Target, a PepSY domain-containing protein from Sphingomonadales: MRLMMIGAALCAFAATPALADRPGRGWIPVGALAKVIERQGYHMTKVEADDGHWEGEMTKAGRVYDFHADPRTGRLTKVERDYD

Starting nanobody, numbered sequentially along its chain: EVQLVESGGGLVQPGGSLRLSCAASGRTDDILAMAWFRQAPGQEREFVAGIILFDDRTLYADSVRGRFTNSRDNSKNTLYLQMNSLRAEDTAVYYCAAAEDVKIDEDVSASDVDYWGQGTLVTVSS

All structures and binding effects described here are computed predictions, and none has been measured.

## Mutant 1

What happens when Arg57 in the nanobody's CDR2 changes to Ile?

Predicted binding is reduced, so the starting design remains the incumbent. Arg57 lies against the target's Arg75, despite their shared charge, and hydrogen-bonds to the backbone of target Leu76. The mutant cannot be placed reliably on the target, perhaps because short, branched Ile is poorly shaped to lie along Arg75.

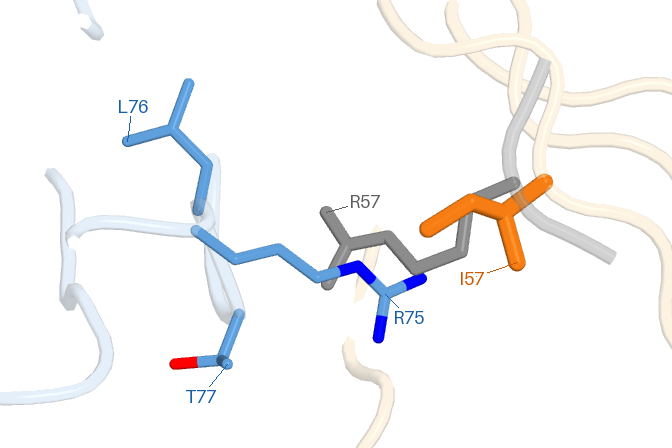
Arg57 to Ile near Arg75, Leu76 and Thr77, with the old side chain gray, the new one orange and target residues blue. Only one of the repeated predictions is pictured each time, with dashes for its possible hydrogen bonds; the text counts only contacts that most of the models share.

## Mutant 2

Does Ile104 to Leu, in CDR3, make a difference?

The predicted effect is positive, and this mutant becomes the incumbent. Both residues rest on the target's strand residue Thr77 and hydrogen-bond to it backbone to backbone. The binder's Asp105 gains a hydrogen bond to Thr77, suggesting that moving the side chain's branch point lets the loop settle better.

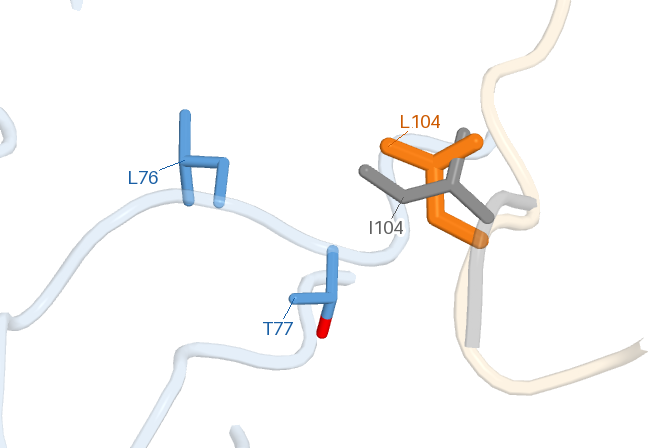
Ile104 to Leu beside target Leu76 and Thr77.

## Mutant 3

How do Leu32 to Arg, Phe54 to Glu, Asp55 to Ser and Val102 to Asp fare together?

Predicted binding is greatly reduced, with no dependable docking. In the incumbent, Leu32 in CDR1 touches target Val79, Phe54 in CDR2 covers Gln40, Leu76 and Val79, and Val102 in CDR3 pairs with Val79's backbone. Asp55 is peripheral. Surrounding this largely hydrophobic patch with charges is probably costly, though no single substitution can be blamed.

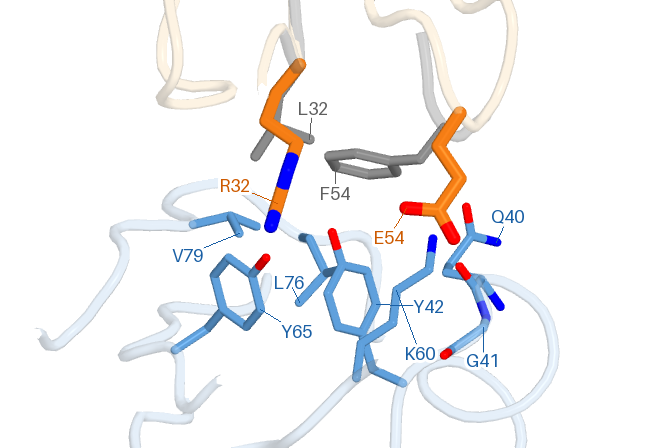
Phe54 to Glu and Leu32 to Arg, laid onto the incumbent's pose near target Gln40, Tyr65, Leu76 and Val79.

## Mutant 4

What comes of reversing a CDR3 charge with Asp101 to Lys?

Predicted binding is improved, and Lys101 is carried forward. Asp101 hydrogen-bonds to the backbone of target Arg81 but sits against the equally negative Glu80. Lys gives up that bond and keeps the Glu80 contact. No salt bridge appears, so relief from repulsion is the likely benefit.

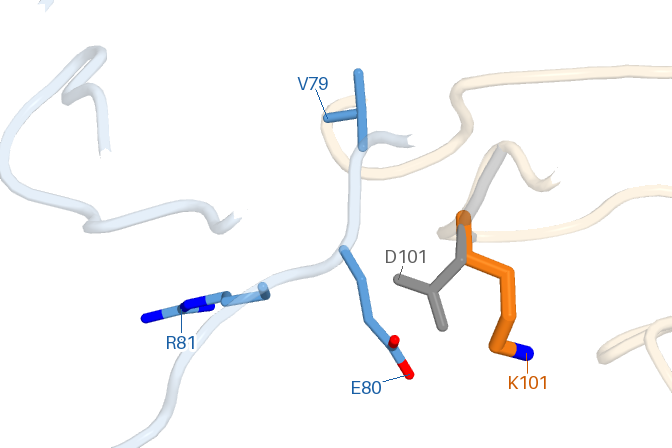
Asp101 to Lys beside target Val79, Glu80 and Arg81.

## Mutant 5

What does Asp105 to Trp do in CDR3?

It has a strongly negative predicted effect. Asp105 hydrogen-bonds to target His68, whereas Trp only grazes His68, Thr77 and Lys78. The binder's Arg27 also ends up near the like-charged target Arg63. The large ring apparently offers little in return for the lost polar contact.

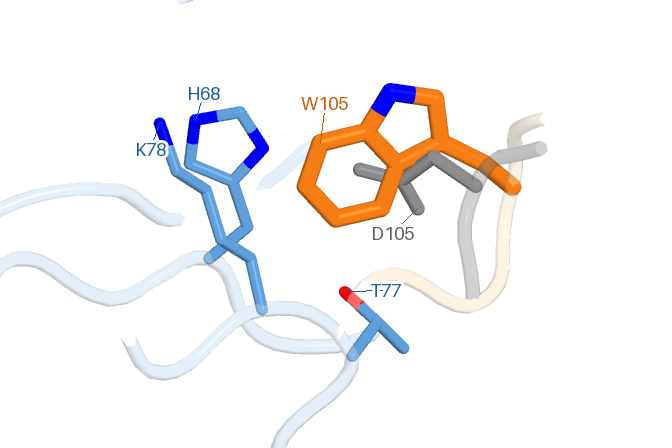
Asp105 to Trp near target His68, Thr77 and Lys78.

## Mutant 6

What if Lys103 to Glu and Asp105 to Glu are combined in CDR3?

Predicted binding is improved, making this the new incumbent. Lys103 hardly engages the target, but Glu103 lies against target Lys78 and forms a salt bridge. Glu105, longer than Asp, touches and hydrogen-bonds to both His68 and Thr77. The binder's Phe54 also gains contact with Tyr42, and Val102 with Val79. Either substitution, or both, could be responsible.

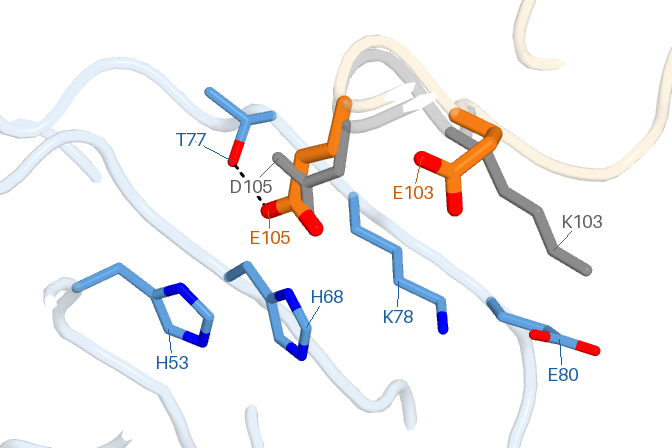
Asp105 to Glu and Lys103 to Glu near target His68, Thr77, Lys78 and Glu80.

## Mutant 7

Where do Asp30 to Arg, Leu32 to Ile, Asp55 to Glu and Leu104 to Tyr lead?

Together they sharply reduce predicted binding, and the binder's position becomes uncertain. Asp30 in CDR1 normally forms a salt bridge with target Arg63, which Arg would be expected to repel. Tyr may also be too bulky for Leu104's place on Thr77. The effects cannot be separated from the milder changes at 32 and 55.

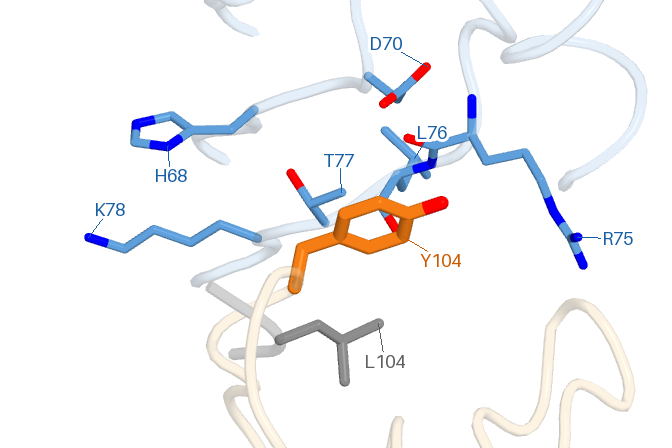
Leu104 to Tyr, laid onto the incumbent's pose near target His68, Arg75, Thr77 and Lys78.

## Mutant 8

What is the result of Asp29 to Val, Leu32 to Met, Arg57 to Gln and Val102 to Phe?

The predicted effect is strongly negative. Met32 adds contact with target Tyr65, Phe102 spreads from Leu76 to Val79, and Asp30 gains a salt bridge to target Arg81. Position 29 stays marginal. However, Gln57 lacks the bond to Leu76, Phe54 leaves Val79, and Glu105 no longer rests on Thr77. The larger side chains may displace their neighbours.

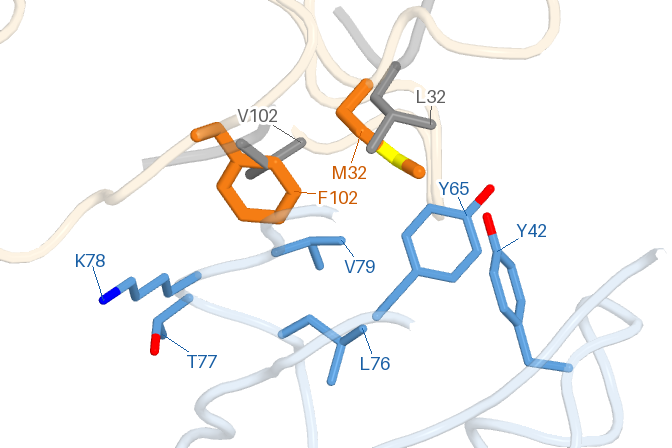
Val102 to Phe and Leu32 to Met near target Tyr65, Leu76, Thr77 and Val79.

## Mutant 9

How does the binder respond to Asp29 to Glu with Phe54 to Arg?

Predicted binding is heavily reduced, and no trustworthy arrangement emerges. Asp29 only brushes target Arg63, while Phe54 nestles among Gln40, Tyr42, Leu76 and Val79. Putting a charge into that mostly nonpolar site is the likelier cause.

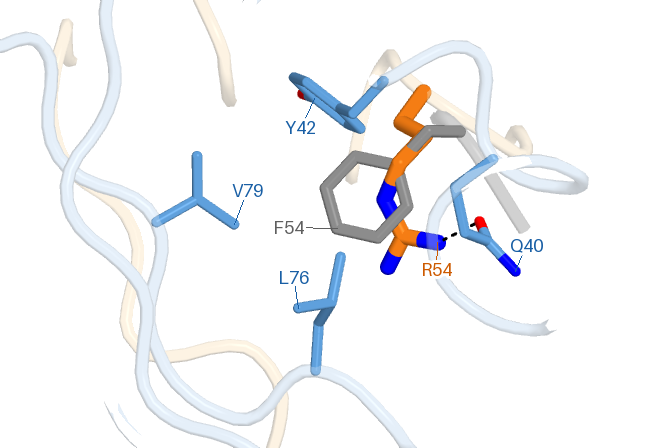
Phe54 to Arg among target Gln40, Tyr42, Leu76 and Val79.

## Mutant 10

What follows from Lys101 to Asp and Glu105 to Asp?

The predicted effect is large and negative. Asp101 regains its bond to the backbone of target Arg81 but again faces Glu80's charge. Asp105 bonds only to His68, and Val102 loses its snug fit on Val79. Glu103 is still present, so it cannot sustain the earlier gains by itself.

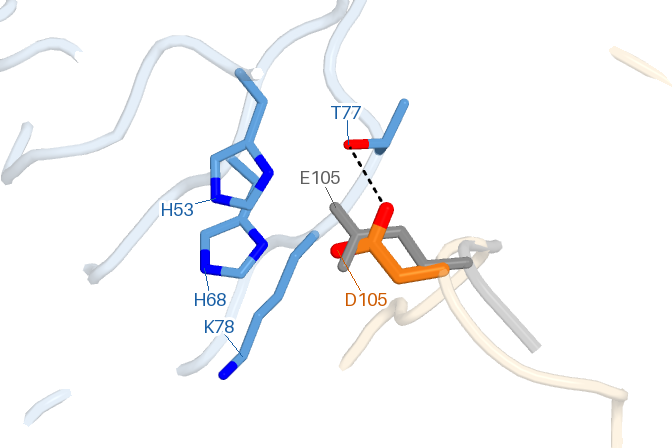
Glu105 to Asp near target His68, Thr77 and Lys78.

## Mutant 11

What about Phe54 to His together with Asp55 to Asn?

Predicted binding is much reduced, and the model finds no convincing placement. Asp55 only skims target Gln40 and Arg75, so suspicion falls on position 54. His retains a ring but is more polar than Phe, which probably suits Leu76 and Val79 poorly.

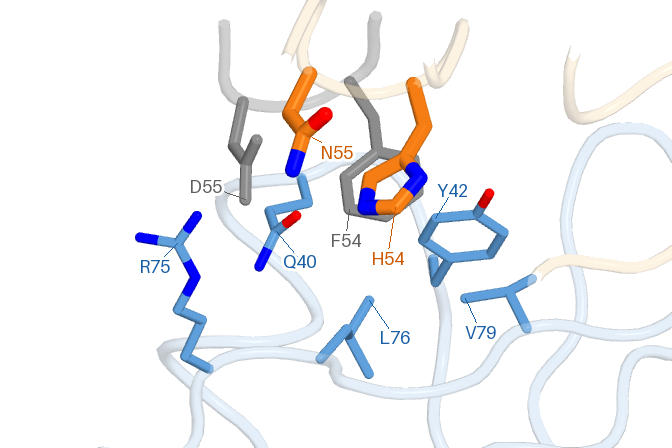
Phe54 to His and Asp55 to Asn near target Gln40, Tyr42, Arg75, Leu76 and Val79.

## Mutant 12

Does Leu53 to Trp, in CDR2, matter?

Its predicted effect is negative, and the incumbent stays. Neither residue makes lasting contact with the target, so the contacts do not explain the loss. The bulky ring might disturb the loop that presents Phe54.

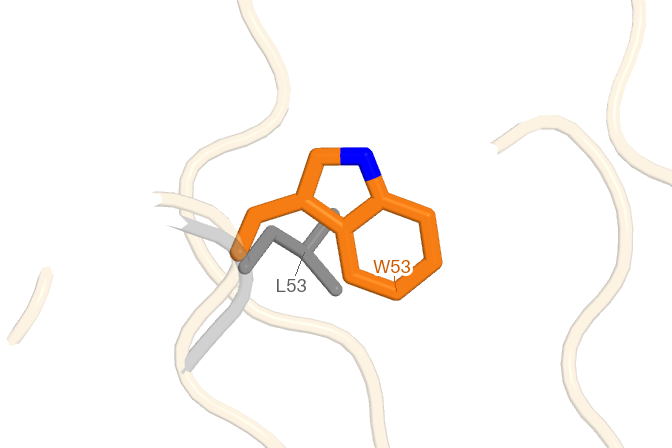
Leu53 to Trp, with no target residue close enough to draw.

## Mutant 13

What does Arg57 to Tyr bring?

Predicted binding is essentially unchanged, and the substitution is not adopted here. Tyr still lies against target Arg75, without the repulsion but also without the hydrogen bond to Leu76. The binder's Glu103 sits less closely on Lys78. Gains and losses may cancel, and the flat ring seems to suit Arg75 better than Ile does.

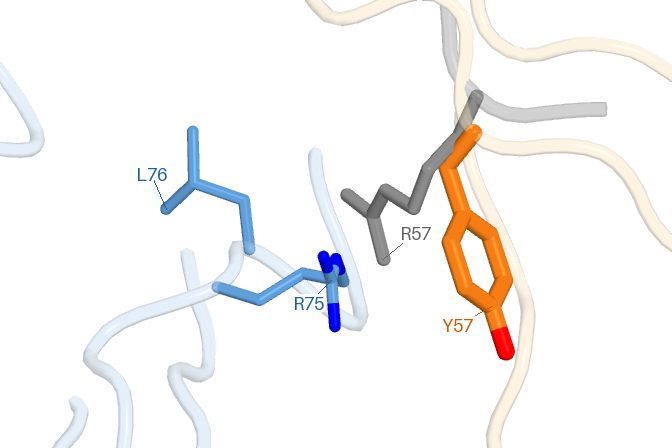
Arg57 to Tyr beside target Arg75 and Leu76.

## Mutant 14

How does Asp56 to Gly affect CDR2?

The predicted effect is neutral, leaving the incumbent in place. Neither residue engages the target consistently, and the loop appears to tolerate losing this side chain.

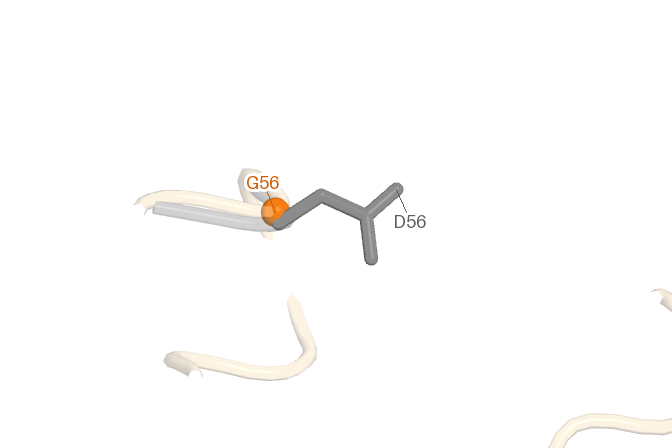
Asp56 to Gly, with no target residue within drawing range.

## Mutant 15

What happens when Asp55 to Ile accompanies Lys101 to Asp?

Predicted binding is severely reduced, with no reliable bound structure. Asp101 would restore the repulsion with target Glu80, consistent with mutants 4 and 10. Ile55, replacing a residue at the fringe near Gln40 and Arg75, may add to the loss.

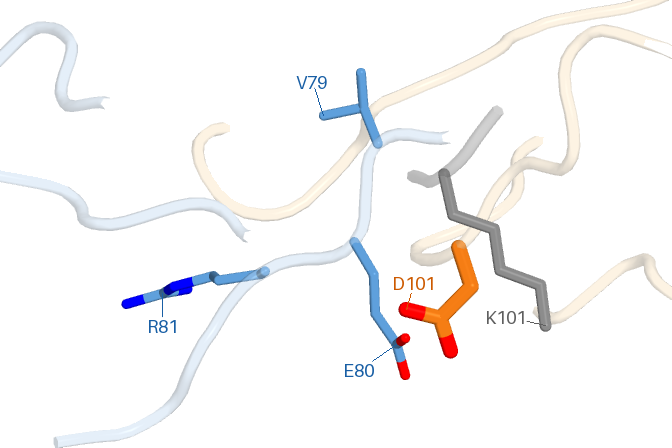
Lys101 to Asp near target Val79, Glu80 and Arg81.

## Mutant 16

Does the charge reversal Glu106 to Arg register in CDR3?

Predicted binding is about unchanged, so Glu106 stays. Unlike its neighbour Glu105, this position has no persistent target partner with either side chain, which probably explains its indifference to charge.

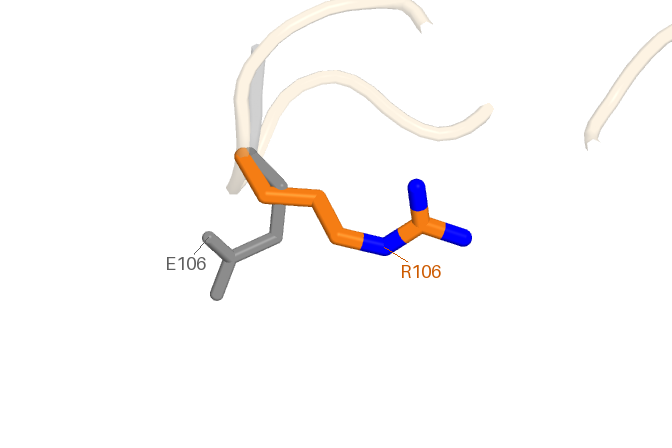
Glu106 to Arg, with no target residue near enough to show.

## Mutant 17

What comes of Ile52 to Val, Phe54 to Ile, Asp56 to Gly and Arg57 to Tyr, all in CDR2?

The predicted effect is positive, and all four pass into the new incumbent. Ile54 meets the same target residues as Phe (Gln40, Tyr42, Leu76 and Val79), so this site does not require a ring. Tyr57 rests on Arg75, while Val52 and Gly56 make no regular contact. Gly56 and Tyr57 are each neutral alone, which points to Val52, Ile54 or the combination.

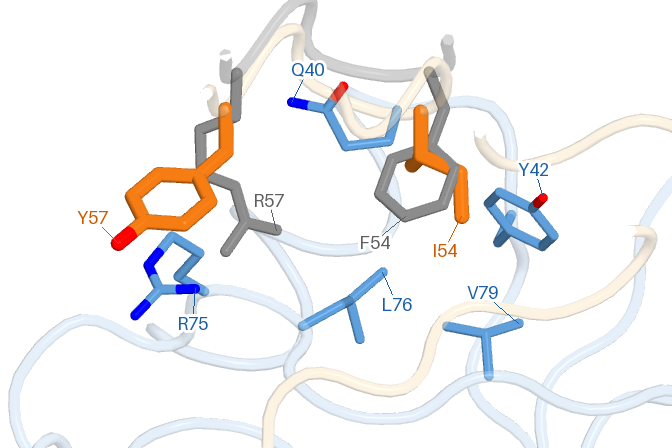
Phe54 to Ile and Arg57 to Tyr near target Gln40, Tyr42, Arg75, Leu76 and Val79.

## Mutant 18

How do Tyr57 to Arg, Lys101 to Ser, Glu103 to Asp and Leu104 to Val work out?

Predicted binding is greatly reduced. Arg57 brings back both the bond to target Leu76 and the repulsion with Arg75. Ser101 and Val104 keep their predecessors' contacts, but the shorter Asp103 touches Lys78 without a salt bridge. Although Asp55 gains one with Arg75, Ile54 slips off Tyr42 and Leu76, and Val102 loosens from Val79. The loss may have several sources.

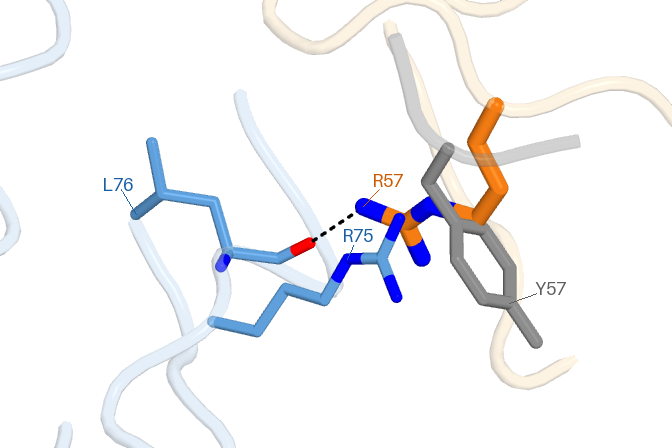
Tyr57 to Arg beside target Arg75 and Leu76.

## Mutant 19

What does Val102 to Ser do on its own?

The predicted effect is strongly negative, so the incumbent stands. Ser keeps the backbone hydrogen bond with target Val79 but loses the close nonpolar contact. Ile54 also parts from Leu76, Leu104 loosens on Thr77, and Glu105 loses its bond to His68. Val102's side chain seems to steady both loops.

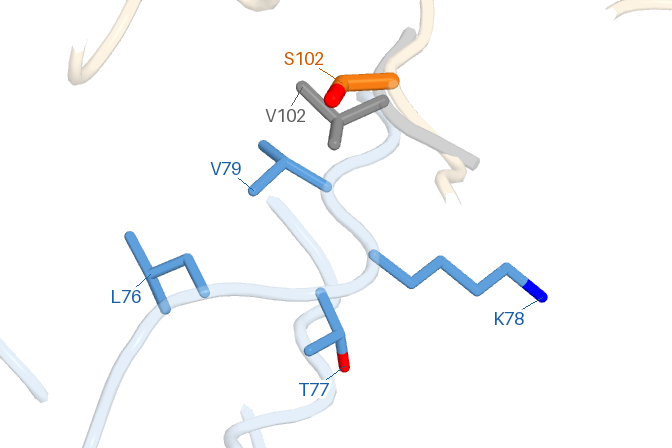
Val102 to Ser near target Leu76, Thr77, Lys78 and Val79.

## What the target wants

The best design overall is mutant 17, which also inherits the substitutions of mutants 2, 4 and 6. Its predicted binding is greatly improved over the start, and its interface is modelled with confidence.

Final sequence: EVQLVESGGGLVQPGGSLRLSCAASGRTDDILAMAWFRQAPGQEREFVAGIVLIDGYTLYADSVRGRFTNSRDNSKNTLYLQMNSLRAEDTAVYYCAAAEKVELEEDVSASDVDYWGQGTLVTVSS

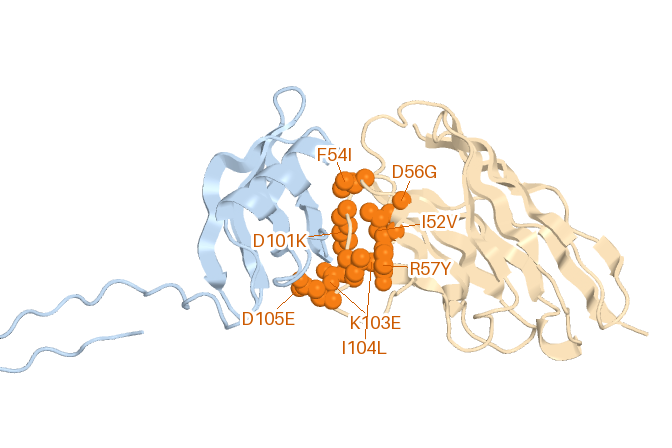
The final complex, with the target pale blue, the binder pale orange and side chains that differ from the start as orange spheres.

The predictions favor a CDR3 that runs along the target's strand from Thr77 to Glu80, held by backbone hydrogen bonds from Val102 and Leu104, both with moderate-sized hydrophobic side chains. Around them, they favor Lys101 beside target Glu80, Glu103 opposite Lys78, and Glu105 reaching His68 and Thr77.

In CDR2, the preferred residue at 54 is hydrophobic, Ile or Phe, against target Gln40, Tyr42, Leu76 and Val79, with Tyr or Arg at 57 along Arg75. In CDR1, the best design keeps Leu32 on Tyr65 and Val79, and Asp30 paired with Arg63, though neither is tested alone. Positions 56 and 106 appear tolerant.

The predictions argue against Asp at 101, Ser at 102, Trp at 53 or 105, and Ile at 57. On the less direct evidence of combined substitutions, they also discourage polar or charged residues at 54, large rings at 102 or 104, and shortening the glutamates at 103 and 105.